The binder covered a patch on a CUB domain of human cubilin, formed mainly by short strands near the start of the domain and the loops beside them. The starting design was a 73-residue minibinder.

Target sequence: CGGTFYMAEGIFNSPGYPDIYPPNVECVWNIVSSPGNRLQLSFISFQLEDSQDCSRDFVEIREGNATGHLVGRYCGNSFPLNYSSIVGHTLWVRFISDGSGSGTGFQATFMKI

Starting design: SQPDLVRELLEKLGLGDQADEIIAEVERIAREQGQPLYTIEQVFDYLKDNGLADDYSKDELRAIFEDIHLANA

The predicted pose of the binder on its target:
């Protein structure tokens, strides 16, 4: 699961979507557009097992890469509204599931702005 | 577009005649996994799994692809 898209617009899902996502997975998506573009990320569907501080199942979003600016960390019913990148043309999205949580996961879209 | 960049990669690898077939197979693999779009790593995996890029590591394929992307940016 996970991987890199070299495009300015598209759509991607957590593993198993719209069915229950598998346990113990880590997926990372990199969205790479052309320099000068900014990206908007939106969630069409988002349902992860809730946890304190999203410490179990979560989606983490950063600009750039794994050490880039943290946009946010989300689980349960607390998911991002539309996010527009501030500084770049690359978004980094990480989905983590643990051994026991469940949900349908997510479906997300991205586009250049 | 990603398909155009992939075709350029395949041309550089001497696989231009097979490009449409390779992209179609990778698209099918992505759909079988419930993903609407393929990733560039799925292209590299397909090439390696099918003996189509034996002279290159996946890291080397990524480097060539990144150069293609920058040249077309």
């Amino acid at each position: 699961c996970g991987g890199t898209f070299y495009m300015a617009e598209g759509i991607f899902n957590s593993p198993g979507y719209p069915d229950i996502y598998p346990p113990n997975v880590e997926c990372v998506w990199n969205i790479v557009s052309s320099p000068g573009n900014r990206l908007q990320l939106s969630f069409i569907s988002f349902q992860l097992e809730d946890s304190q501080d999203c410490s179990r199942d979560f989606v983490e979003i950063r600009e750039g890469n794994a050490t880039g600016h943290l946009v946010g960390r989300y689980c349960g019913n607390s998911f991002p509204l539309n996010y527009s990148s501030i500084v770049g043309h690359t978004l980094w999205v990480r989905f983590i599931s643990d051994g026991s949580g469940s949900g349908t996961g997510f479906q997300a879209t991205f586009m250049k702005i | 577009s990603q398909p155009d960049l992939v075709r350029e990669l395949l041309e550089k690898l001497g696989l231009g005649d097979q490009a449409d077939e390779i992209i179609a197979e990778v698209e099918r693999i992505a759909r079988e996994q419930g993903q609407p779009l393929y990733t560039i790593e799925q292209v590299f995996d397909y090439l390696k799994d099918n003996g189509l890029a034996d002279d290159y590591s996946k890291d080397e394929l990524r480097a060539i692809f990144e150069d293609i992307h920058l040249a077309n940016a």

All structures and effects on binding described here are computed predictions, not measurements, and may be mistaken.

In the starting complex, a binder loop running from G34 to T39 lay across target residues G3, F5, M7, G10, I11 and N13. Binder I40 and E41, in helix 3, hydrogen-bonded to target T4. Target Y6 was surrounded by binder Q2 from helix 1, I40, and F65, E66 and H69 from helix 4. Each candidate was made from the best design so far and compared with it. All mutations refer to the binder.

The first candidate, E66D, was expected to reduce affinity. E66 had hydrogen-bonded to target Y6, and with aspartate the complex could no longer be modelled reliably. Aspartate keeps the negative charge but is one carbon shorter, so it may have lacked the reach for that bond.

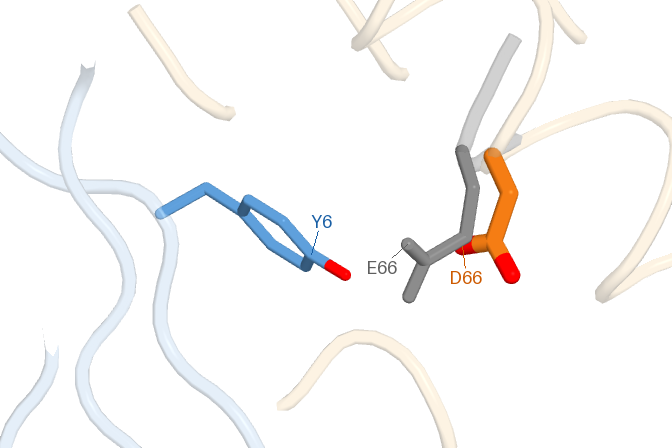
E66D beside target Y6, with the old side chain in gray, the new one in orange and target residues in blue. These views use one predicted model apiece and draw its polar contacts as dashes; the description keeps to bonds found in a majority of the models.

With P36W and E66M together, predicted binding was much weaker. P36 had rested against target I11 and N13, and E66 had bonded to Y6, but the candidate had no dependable placement on the target. Tryptophan replaces a compact, loop-stiffening residue with a bulky one, and methionine removes the carboxylate. Either could have been responsible.

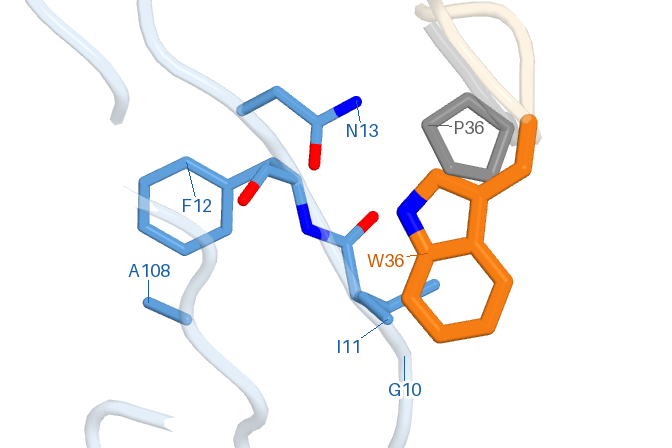
P36W laid onto the earlier design's pose, with target G10, I11, F12, N13 and A108.

L37N was expected to enhance affinity greatly. In the binder loop, leucine had made nonpolar contact with target M7 and G10. Asparagine stayed against M7 and formed a hydrogen bond to the backbone of target I11. A strand edge offers backbone groups that a small amide can pair with and a hydrocarbon cannot, which probably explains the gain. The bond from binder E66 to target Y6 was absent from this model. The candidate became the best design so far.

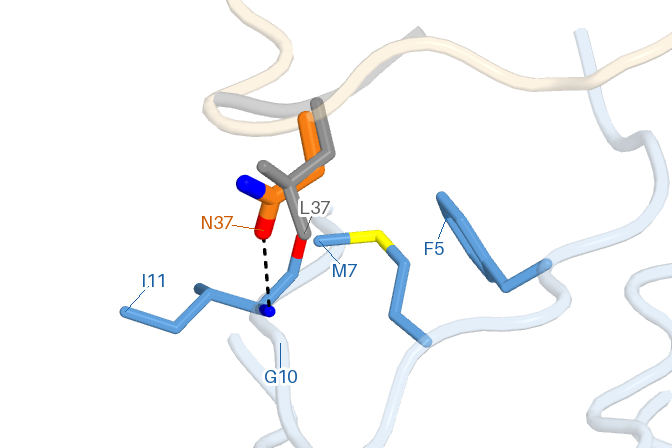
L37N with target F5, M7, G10 and I11.

Q2I was expected to hurt badly. The glutamine had hydrogen-bonded to the backbone of target Y6 while lying against Y6 and M7. With isoleucine, no trustworthy binding mode emerged. Its branched, nonpolar side chain cannot form that bond, which may have helped hold helix 1 on the target.

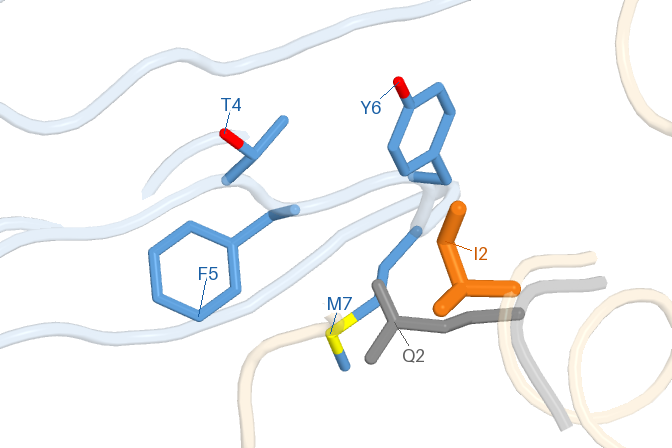
Q2I laid onto the earlier design's pose, with target T4, F5, Y6 and M7.

The next candidate combined R62I and H69S in helix 4, and its predicted binding was weaker. R62 had only grazed target T4, and isoleucine made no consistent contact. Serine at 69 still touched target Y6, as histidine had, though it offers much less surface to an aromatic ring. The effect of the smaller side chain could not be separated from that of losing the arginine.

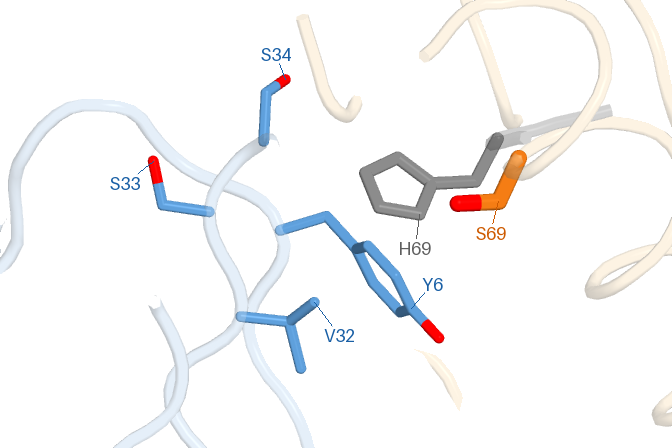
H69S with target Y6, V32, S33 and S34.

A large drop in affinity was expected from G34K with Q35M. The backbone of G34 had hydrogen-bonded to target N13, and Q35 had lain against N13 and bonded to its backbone. The candidate could not be positioned with any certainty. Lysine may have restricted a turn that relied on glycine, while methionine lacks the amide of glutamine, so both mutations were plausible causes.

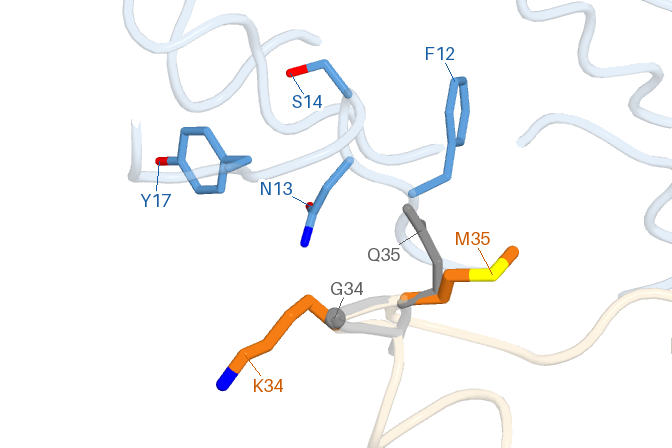
G34K and Q35M laid onto the earlier design's pose, with target F12, N13, S14 and Y17.

Predicted binding was also far weaker with Q2L. Leucine is closer to glutamine in shape than isoleucine is, yet the complex was again unresolved. This suggested that nonpolar bulk beside target Y6 and M7 could not substitute for the hydrogen bond to the Y6 backbone.

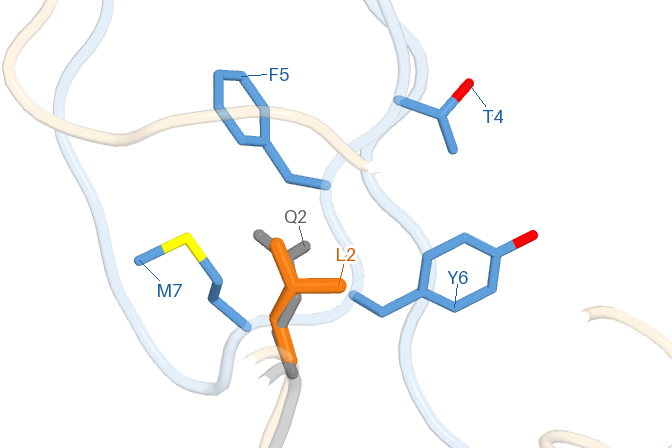
Q2L laid onto the earlier design's pose, with target T4, F5, Y6 and M7.

P3A, in helix 1, was expected to help. Neither proline nor alanine made lasting contact with the target, so the contacts did not explain the result. One possibility is that alanine let the start of the helix adjust around the neighbouring Q2. The mutation was carried forward with L37N in the new best design so far.

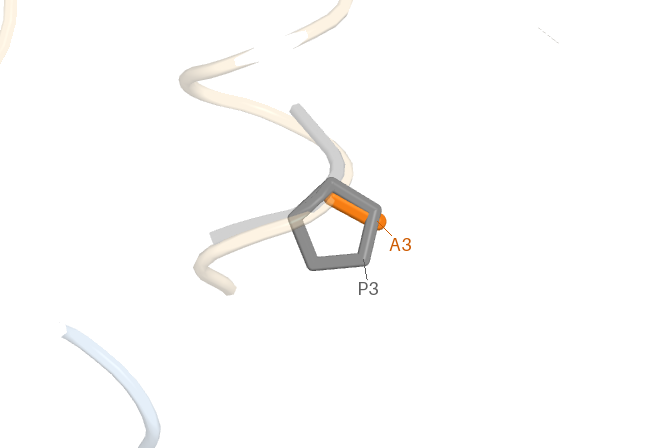
P3A, with no target residue close enough to be drawn.

E11A left predicted binding essentially unchanged. This helix 1 position lay away from the target with either side chain, and both residues suit a helix, so the removed charge apparently mattered little. The mutation was not kept.

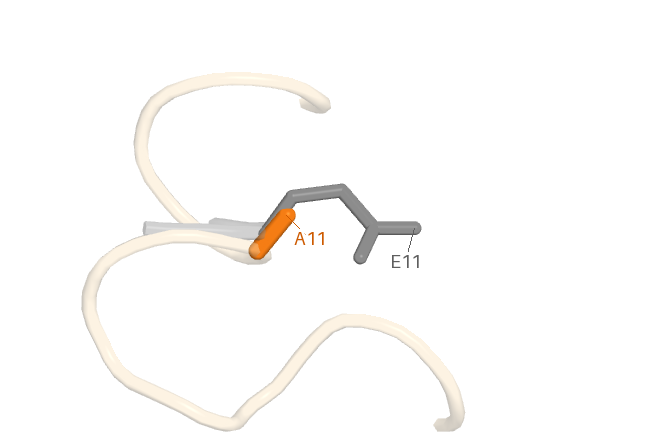
E11A, with no target residue near enough to appear.

N37V was expected to reduce affinity sharply. In the best design so far, N37 touched target F5 and M7 and bonded to the I11 backbone. Valine preserved the contacts with F5 and M7 but could not form the bond. Binder Q35 also lost its hold on target N13, while binder A73 gained contact with target P35. Together with the leucine result, this suggested that the asparagine bond helped seat the loop.

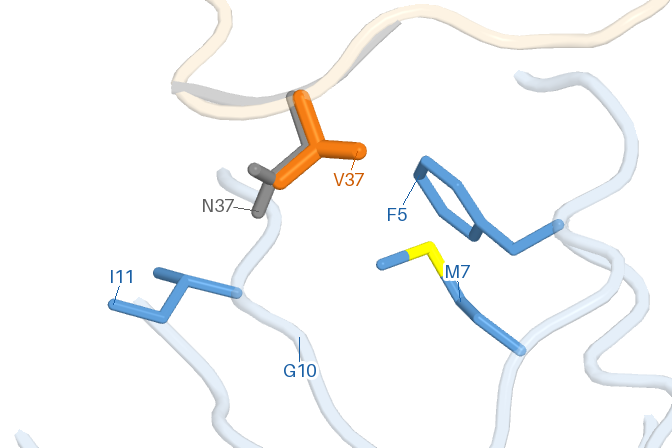
N37V with target F5, M7, G10 and I11.

The pair Q2Y and I40Q gave much weaker predicted binding. Q2 had bonded to the backbone of target Y6, while I40 had formed a backbone-to-backbone bond with target T4 and lain against T4 and Y6. No reliable arrangement was found for the candidate. Tyrosine may have been unable to reproduce the glutamine bond, and glutamine at 40 put a polar group where a hydrocarbon had met Y6. Their separate contributions were unknown.

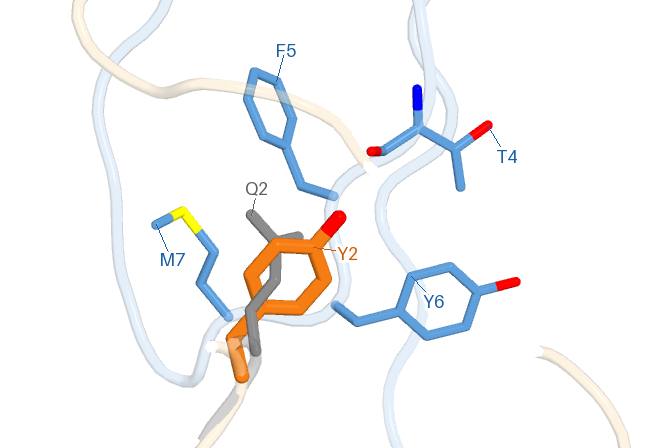
Q2Y laid onto the earlier design's pose, with target T4, F5, Y6 and M7.

N37R with H69Y was expected to hurt. Arginine stayed against target M7 but left F5, and bonded to the backbone of E9 in place of I11. As with valine, binder Q35 let go of target N13 and binder A73 met target P35. Tyrosine at 69 kept the contact with target Y6, reached V32, and hydrogen-bonded to H89 and the S33 backbone. The disturbed loop may have outweighed these additions, although neither mutation was tested alone.

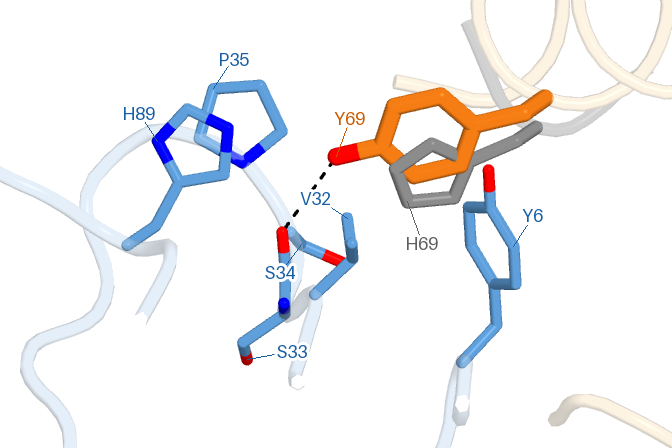
H69Y with target Y6, V32, S33, S34, P35 and H89.

For H69I alone, predicted binding fell steeply. Isoleucine still touched target Y6, and the only contact lost was between binder I40 and target T4, which gave little explanation for so large an effect. A branched aliphatic side chain may fit against Y6 less well than a flat ring does.

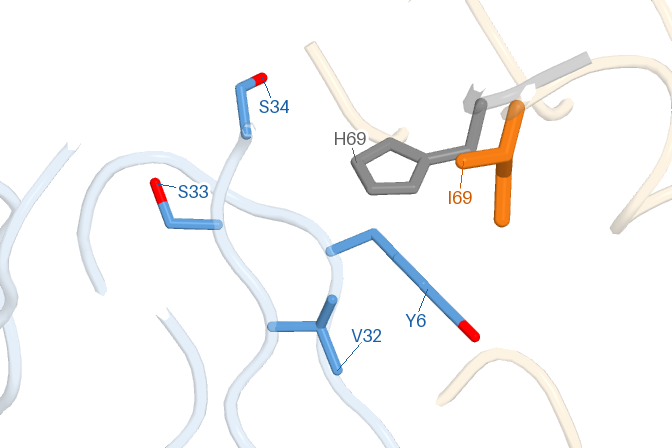
H69I with target Y6, V32, S33 and S34.

Q2H was expected to reduce affinity severely. Histidine lay against target F5 and M7, but lost both the contact with Y6 and the bond to its backbone. Polarity alone therefore seemed insufficient at this position. Taken with the other replacements, the result pointed to the reach and geometry of the glutamine amide.

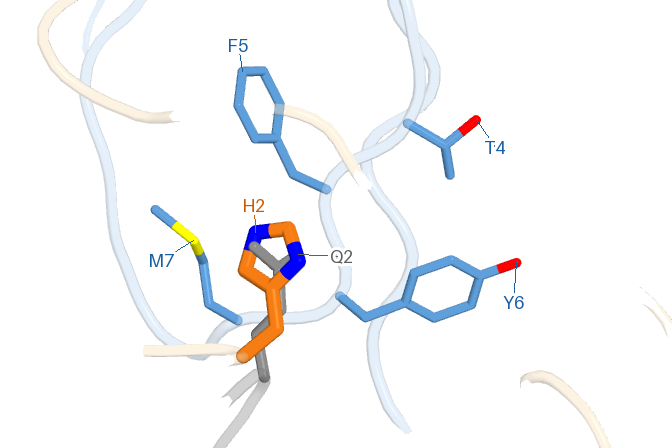
Q2H with target T4, F5, Y6 and M7.

E66K was expected to hurt greatly. The hydrogen bond from E66 to target Y6 was present again in the model of the best design so far, whereas the lysine candidate had no well-defined place on the target. Lysine reverses the charge and cannot accept a hydrogen bond from a tyrosine hydroxyl, and either difference may have mattered.

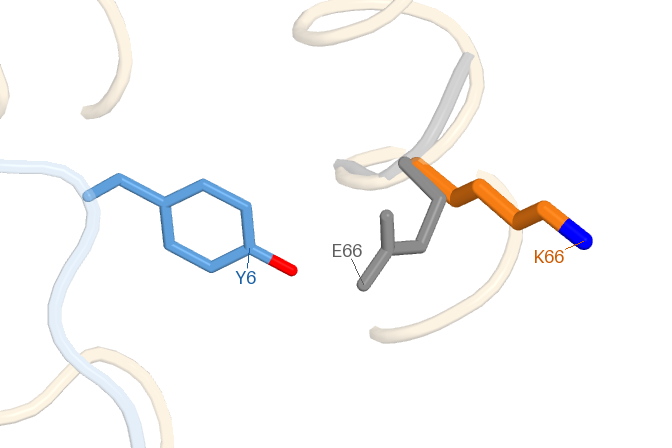
E66K laid onto the earlier design's pose, with target Y6.

With G34L, predicted binding was far weaker. Glycine had bonded to target N13 through its backbone, and with leucine the binding mode became uncertain. Because Q35 was unchanged, replacing the glycine was sufficient on its own to cause a large loss. Any side chain here might crowd the target or disfavor the turn that presents the backbone to N13.

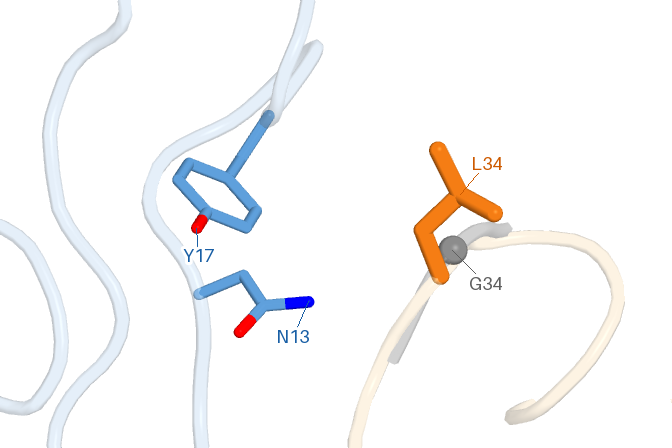
G34L laid onto the earlier design's pose, with target N13 and Y17.

A large loss of affinity was expected for E66Q. Glutamine matches glutamate in length and could in principle bond to target Y6, but the complex could not be modelled convincingly. Alongside the aspartate and lysine results, this suggested a need for both negative charge and full length. The Y6 bond came and went between models, so it may not have been the whole reason.

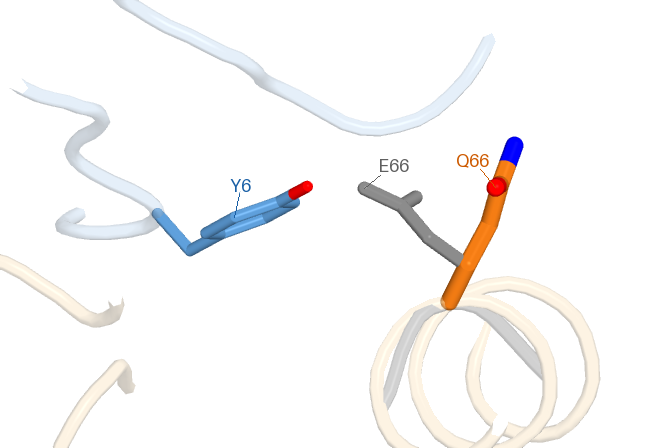
E66Q laid onto the earlier design's pose, with target Y6.

H69F with L70E was expected to enhance affinity. Phenylalanine kept the contact that histidine had made with target Y6 and extended it to V32 and S33. Position 70 stayed clear of the target as either leucine or glutamate. Binder I40 lost contact with target T4 through its side chain but kept the backbone bond. The larger, nonpolar ring at 69 was the likelier source of the gain, though no candidate isolated it. Both mutations were kept.

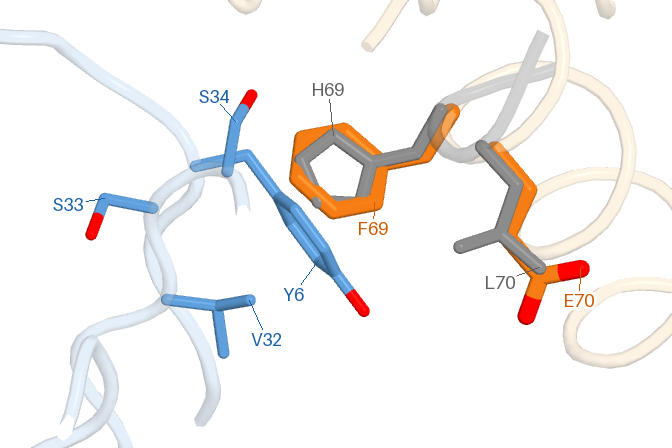
H69F and L70E, with target Y6, V32, S33 and S34.

That candidate was the best design overall. It carried P3A, L37N, H69F and L70E, its interface was modelled with confidence, and its predicted binding was much stronger than that of the starting design.

Final design: SQADLVRELLEKLGLGDQADEIIAEVERIAREQGQPNYTIEQVFDYLKDNGLADDYSKDELRAIFEDIFEANA

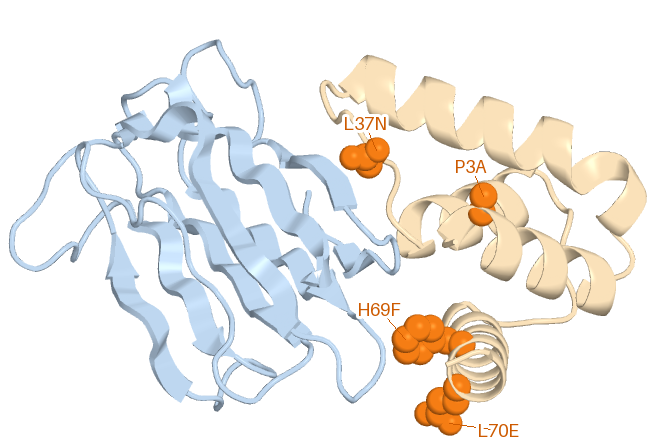
The whole final complex, with the target in pale blue, the binder in pale orange and side chains that differ from the start as orange spheres.

Overall, the predictions favored a binder that hydrogen-bonded to the target's exposed backbone and enclosed target Y6. The preferred side chains for the backbone bonds were amides, with binder Q2 meeting target Y6 and binder N37 meeting target I11. Binder G34 and Q35 held target N13, and glycine was preferred at 34. Binder T39, I40 and E41 covered target G3 to Y6 and binder F65 lay against Y6, but none of these was varied alone. In helix 4, the predictions favored glutamate at 66, even though its bond to Y6 was absent from the final model, and probably an aromatic ring at 69 to span target Y6, V32 and S33. Away from the interface, alanine was preferred to proline at binder position 3.

The changes to avoid, on these predictions, were nonpolar or ring-shaped replacements for Q2, hydrocarbon side chains at 37, a bulky residue at 34, a branched aliphatic residue at 69, and any shortening, neutralization or charge reversal of E66.